The binder covered a mostly helical surface of an IS110 family transposase from Pedobacter, where hydrophobic side chains lay among positively charged ones. It was a 72-residue minibinder that met this surface with its first two helices and adjoining loops. All structures and binding effects described here were computed, and none should be taken as an experimental measurement.

Target sequence: MKRWNVILGVDVSKLTLDVSSAFRGIHLQINNNRQGFAFFMKWCKNHRLDLQSTLVVMEHTGGYEHQFCQFCESINVDYLRVSGLEIKNSMGIVRGKTDKDDSYRISKYGEQRVDELIPSPRLNQ

Starting binder sequence: SDEAFARLLESLPLDDESVEDIIELAVAYFFDDDESDEEVEDYRRELRRLAAEASASGENAVLKLRRYLANQ

Predicted starting complex, target first:
Amino acid sequence: MKRWNVILGVDVSKLTLDVSSAFRGIHLQINNNRQGFAFFMKWCKNHRLDLQSTLVVMEHTGGYEHQFCQFCESINVDYLRVSGLEIKNSMGIVRGKTDKDDSYRISKYGEQRVDELIPSPRLNQ
Amino acid sequence: SDEAFARLLESLPLDDESVEDIIELAVAYFFDDDESDEEVEDYRRELRRLAAEASASGENAVLKLRRYLANQ
């Protein structure tokens, strides 16, 4: 049985997050704050995403990802931060260059490797 | 998912500044896109009333709202 039934790719910016599941063909843009995280939870509920079998995959951004990582920890959702180089090498290059396209590419990276991914350590351990 | 929302509310400071933040989080989480502006504003007003009542009685308004929202 797969450890993760849902992979969400997240493109992190200072002010916004773009969240995609390439497999399900869905996307949401939210503010990078608590109100945006409430919208994220509603979106997950509306799409029947099982957060307990979800891995959130995001690119390191030098700190802008920390708020969402802390949120994921607070609700017991696993996440993985990956380097941009690792994503680039995945052969999942998307021709468009938007935050939505980036989140889709990150989702594909995780979906193609679901059996080998290990969640990142919690912040402040 | 309702448990996760409760945990998000717990991340807010227990001071009065958090009252409006909790109200907007509750609106974001509980109301569908097709709900009327009047219904949403009535809900905001009720939550503000509960917070004001708690403050007037010496109770922490944030904790009052957390308990109220956990029962919805």

At the outset, the binder's first helix lay against target Arg34, Ala38, Met41, Phe71 and Ile75, and its second against Arg34, Phe39, Met41 and Lys42. Every substitution below was made in the binder's current lead, initially the starting design.

## Variant 1: A6I and D21E

A6I with D21E far outperformed the starting design in silico. Position 6, in helix 1, had no steady target contact before or after. In helix 2, Asp21 had none either, but Glu21, one methylene longer, formed a salt bridge with target Arg34. That extra reach plausibly helped, although neither substitution was tested alone. Both were carried forward.

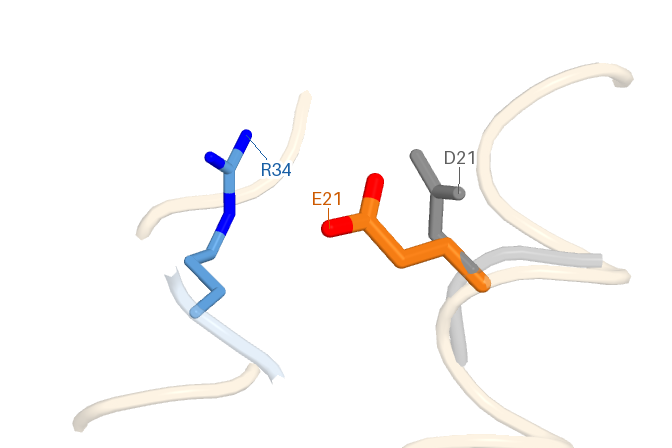
D21E beside target Arg34, with the old side chain in gray, the new one in orange and the target in blue. Each close-up shows one of several predicted models, with close polar atoms joined by dashes; the text counts only contacts that most of the models share.

## Variant 2: E21Q and A28K

E21Q and A28K together were predicted to be strongly deleterious, and no reliable binding pose emerged. Gln21 lacked the charge that had paired with target Arg34. Ala28, in helix 2, had rested on target Phe39 and hydrogen-bonded to Lys42 through its backbone, so lysine there may have been too long or repelled by Lys42.

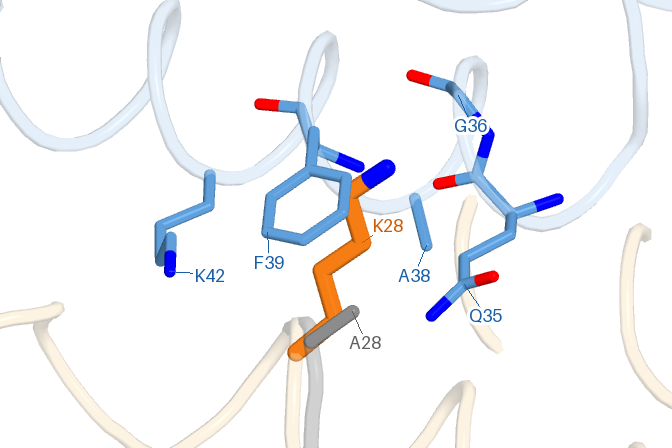
A28K overlaid on the earlier pose, near target Gln35, Ala38, Phe39 and Lys42.

## Variant 3: E3A

E3A was predicted to be neutral. Neither glutamate nor alanine at this helix 1 position touched the target consistently, and the current lead kept Glu3.

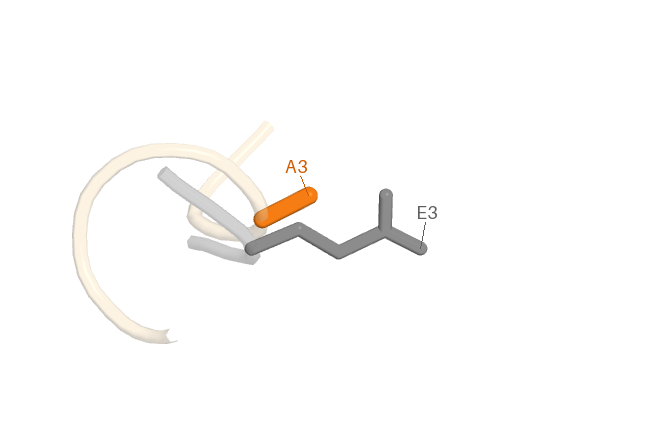
E3A, with no target residue close enough to be drawn.

## Variant 4: L12F

L12F came out far behind in the prediction. Phe12, in the loop after helix 1, lay against target Arg34 as leucine had, but binder Leu8 lost its contacts with Arg34 and Ala38. The larger ring may have shifted the neighboring helix.

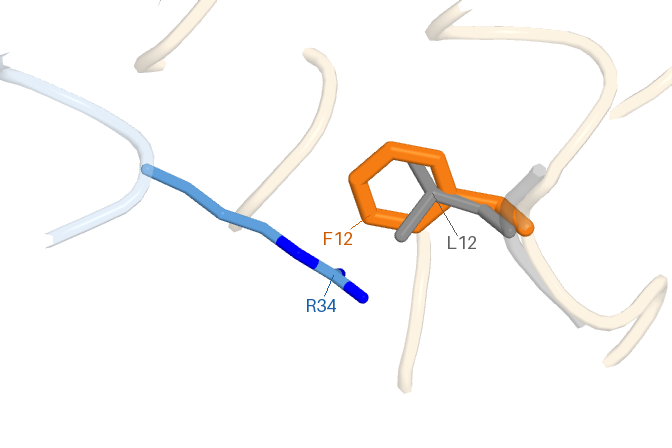
L12F beside target Arg34, with the old binder overlaid on the new pose.

## Variant 5: Y29E

With Y29E, the design was expected to be a much weaker binder, and its position on the target became uncertain. Tyr29, in helix 2, had covered target Met41 and Lys42. Glutamate offered a charge complementary to lysine, but probably could not replace the ring's broad packing surface.

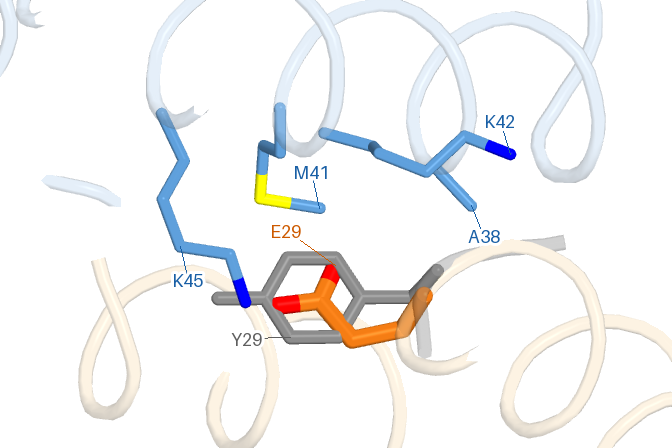
Y29E overlaid on the earlier pose, near target Ala38, Met41, Lys42 and Lys45.

## Variant 6: L25F

L25F underperformed badly in silico. Leu25, in helix 2, had nestled against target Arg34 and Gln35, whereas the phenylalanine variant could not be docked with confidence. Both side chains were hydrophobic, which suggested a problem of size or shape.

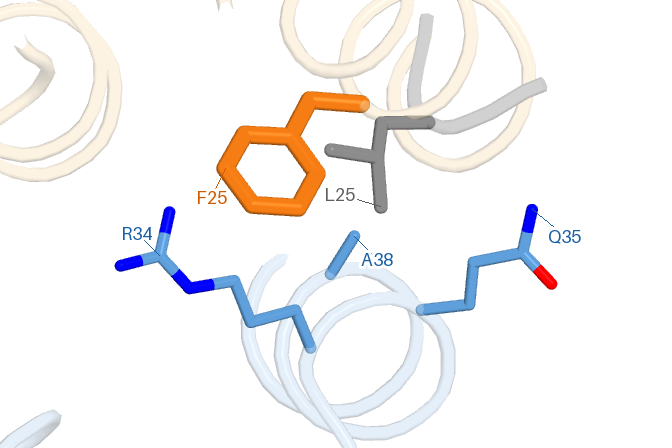
L25F near target Arg34, Gln35 and Ala38.

## Variant 7: L12K

The prediction placed L12K far behind the current lead, with no dependable pose. A positive charge replaced the leucine that had leaned on target Arg34, and repulsion was a likely cause. Together with L12F, this suggested a need for a nonpolar side chain of moderate size.

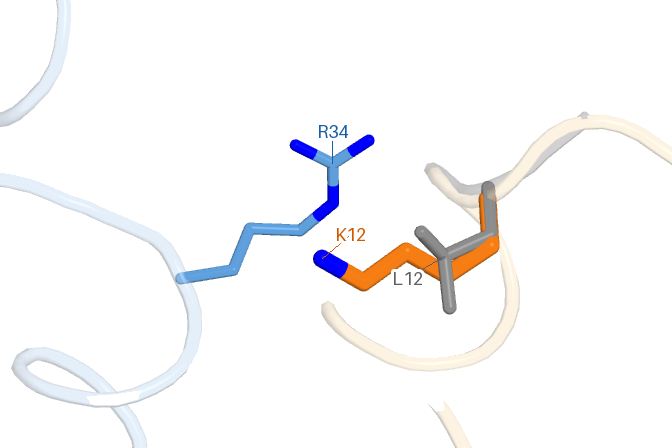
L12K overlaid on the earlier pose, beside target Arg34.

## Variant 8: S11A and L25A

Combining S11A with L25A was predicted to be highly deleterious and left the binding mode unresolved. Ser11, in helix 1, had only grazed target Arg34, while Leu25 had packed against Arg34 and Gln35. Shortening the leucine probably removed more interface, but the two effects could not be separated.

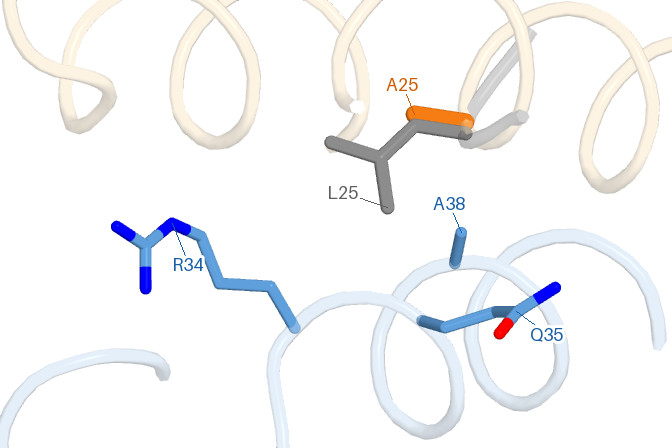
L25A overlaid on the earlier pose, near target Arg34, Gln35 and Ala38.

## Variant 9: A28M

A28M underperformed the current lead in silico. Methionine preserved alanine's contact with target Phe39 and its backbone hydrogen bond to Lys42, and also reached Gln35. The contacts alone did not explain the loss, though a long side chain may have fitted poorly so close to the target helix.

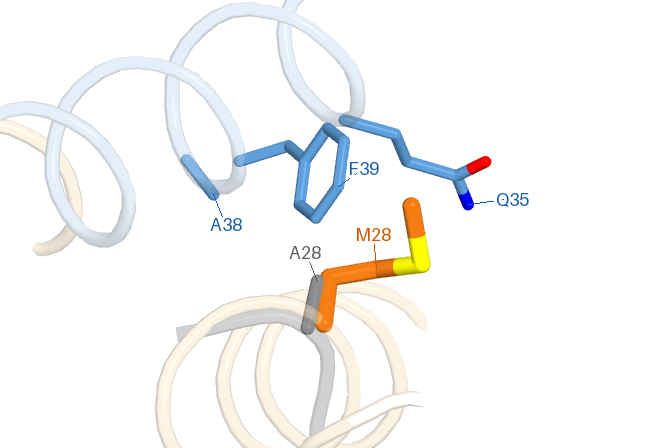
A28M near target Gln35, Ala38 and Phe39.

## Variant 10: E21Q

E21Q alone was expected to give a weaker binder. The neutral amide only brushed target Arg34, and a new hydrogen bond from binder Ser11 to that arginine apparently did not make up for the lost salt bridge. Since glutamine and glutamate are similar in length, the charge appeared to matter. The loss was smaller than in variant 2, implying that A28K had added harm there.

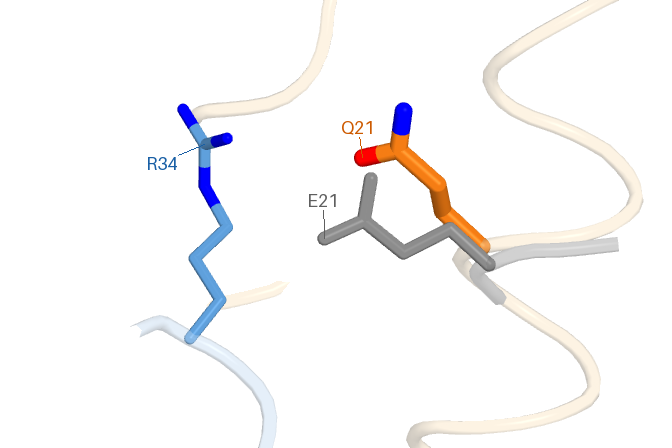
E21Q beside target Arg34.

## Variant 11: S11E and A28M

S11E with A28M fell far behind in the prediction. Glu11 hydrogen-bonded to target Ser74, where serine had lightly touched Arg34. Met28 retained the backbone bond to target Lys42 but no longer packed against Phe39. This pair fared worse than A28M alone, so Glu11 may have drawn the binder into a poorer fit.

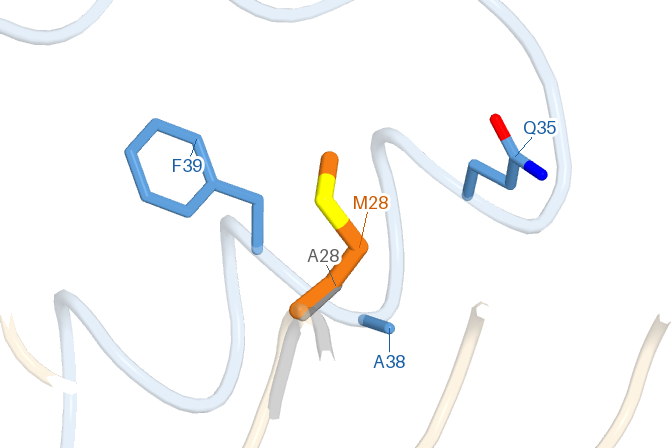
A28M near target Gln35, Ala38 and Phe39.

## Variant 12: L8E and F31Y

The variant carrying L8E and F31Y was expected to be a far weaker binder and had no trustworthy pose. Leu8, in helix 1, had sat among target Arg34, Ala38, Met41 and Phe71, a largely nonpolar setting where burying a carboxylate would be costly. Phe31, in the loop after helix 2, had bonded to target Lys42 through its backbone. L8E was the likelier cause, but was not isolated.

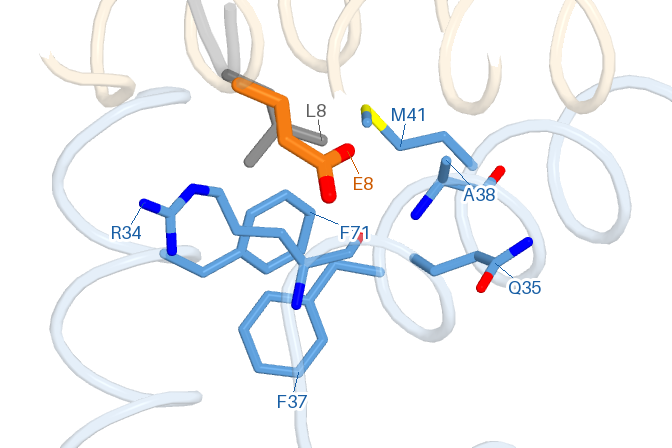
L8E overlaid on the earlier pose, among target Arg34, Phe37, Ala38, Met41 and Phe71.

## Variant 13: E21L and F31I

In silico, E21L with F31I underperformed by a wide margin. Leu21 packed against target Arg34 but could form no salt bridge, while Ile31 kept the backbone bond to Lys42. Binder Leu25 gained contact with target Ala38, and binder Asp33 paired with Lys42, but Leu8 lost Arg34 and Ala38. The result agreed with a need for charge at position 21, although F31I may have contributed.

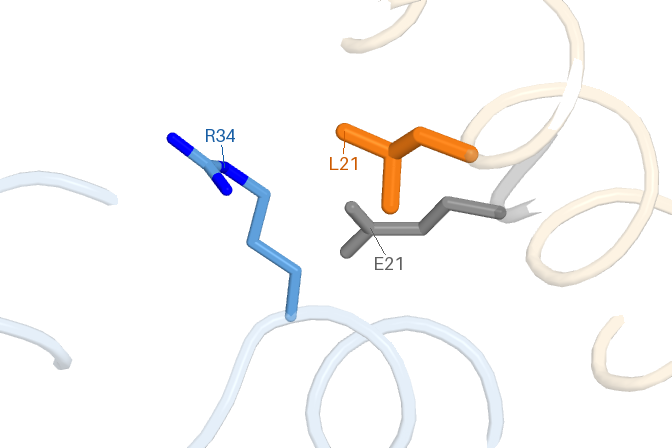
E21L beside target Arg34.

## Variant 14: A28Y

A28Y was predicted to be severely deleterious. Tyrosine touched target Gln35 as well as Phe39, but alanine's backbone hydrogen bond to Lys42 disappeared. The ring probably held helix 2 away from the target, extending the pattern in which every larger residue tried here accompanied a loss.

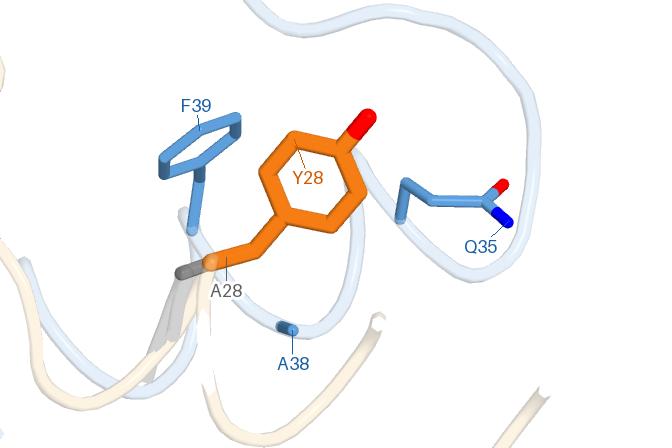
A28Y near target Gln35, Ala38 and Phe39.

## Variant 15: F5L

F5L came out behind in the prediction. Phe5, in helix 1, had packed against target Met41, which leucine scarcely reached. Binder Ser11 gained hydrogen bonds to target Arg34, but binder Asp2 lost a salt bridge with Lys45 and Tyr29 lost contact with Lys42. The ring seemed to steady this end of the interface.

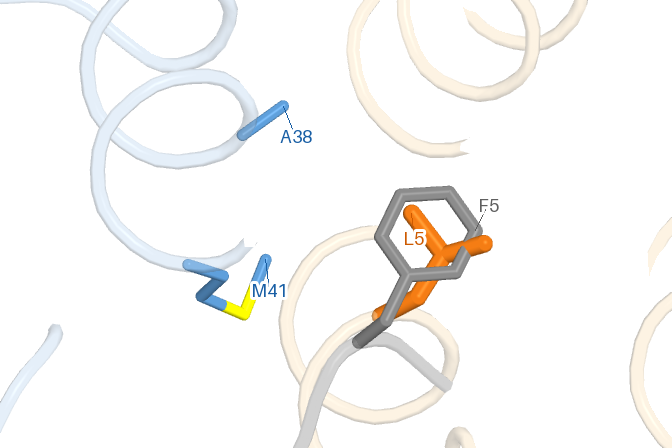
F5L near target Ala38 and Met41.

## Variant 16: F31L

F31L came out ahead in the prediction and was carried forward. Leucine kept the backbone hydrogen bond to target Lys42, and binder Asp33 gained a salt bridge with that lysine. The benefit was probably indirect, perhaps through a change in loop shape. The same bridge had appeared in variant 13, so it did not guarantee an improvement.

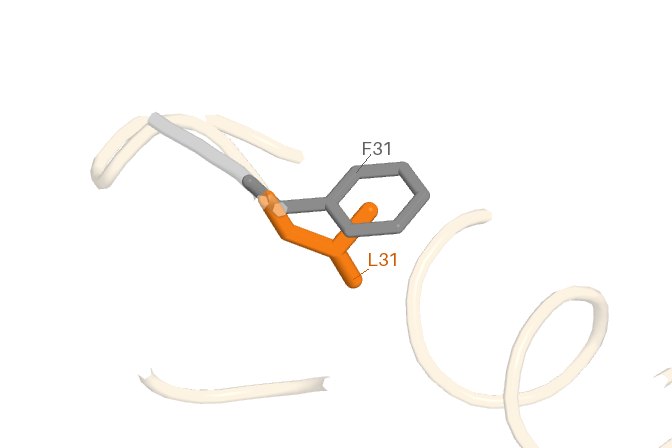
F31L, with no target residue near enough to be drawn.

## Variant 17: L8F

L8F outperformed the current lead in silico and was retained. Phenylalanine maintained leucine's contacts with target Arg34, Met41 and Phe71 and added Phe37, while binder Arg7 gained packing against Ser74. The ring probably filled this hydrophobic, partly aromatic patch more completely.

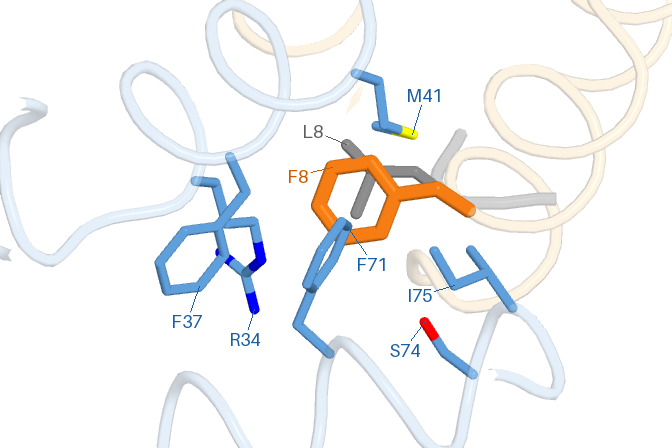
L8F among target Arg34, Phe37, Met41, Phe71, Ser74 and Ile75.

## What the predictions favored

The best design combined A6I, D21E, F31L and L8F. It was predicted to be a much stronger binder than the starting design, with a confidently modelled interface.

Final binder sequence: SDEAFIRFLESLPLDDESVEEIIELAVAYFLDDDESDEEVEDYRRELRRLAAEASASGENAVLKLRRYLANQ

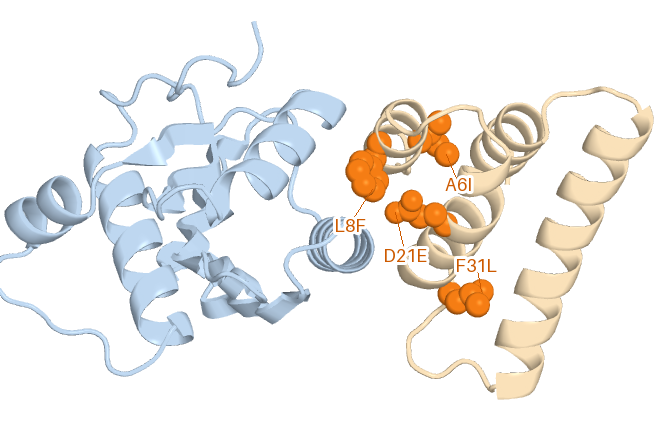
The final complex, with the target in pale blue, the binder in pale orange and side chains that differ from the start as orange spheres.

The predictions favored aromatic side chains around target Met41: binder Phe5, Tyr29 and Phe8, which also reached Phe37 and Phe71. Target Arg34 was best met by Glu21 for charge and by Leu12 and Leu25 for packing. Opposite target Phe39, position 28 did best as a small alanine, with its backbone bonded to Lys42. Leucine was preferred at 31, and binder Asp33 and Asp2 paired with target Lys42 and Lys45.

The changes to avoid, by the same predictions, were added bulk at 12, 25 or 28, a smaller side chain at 5, loss of the negative charge at 21, and charged replacements at 12, 29 and probably 8.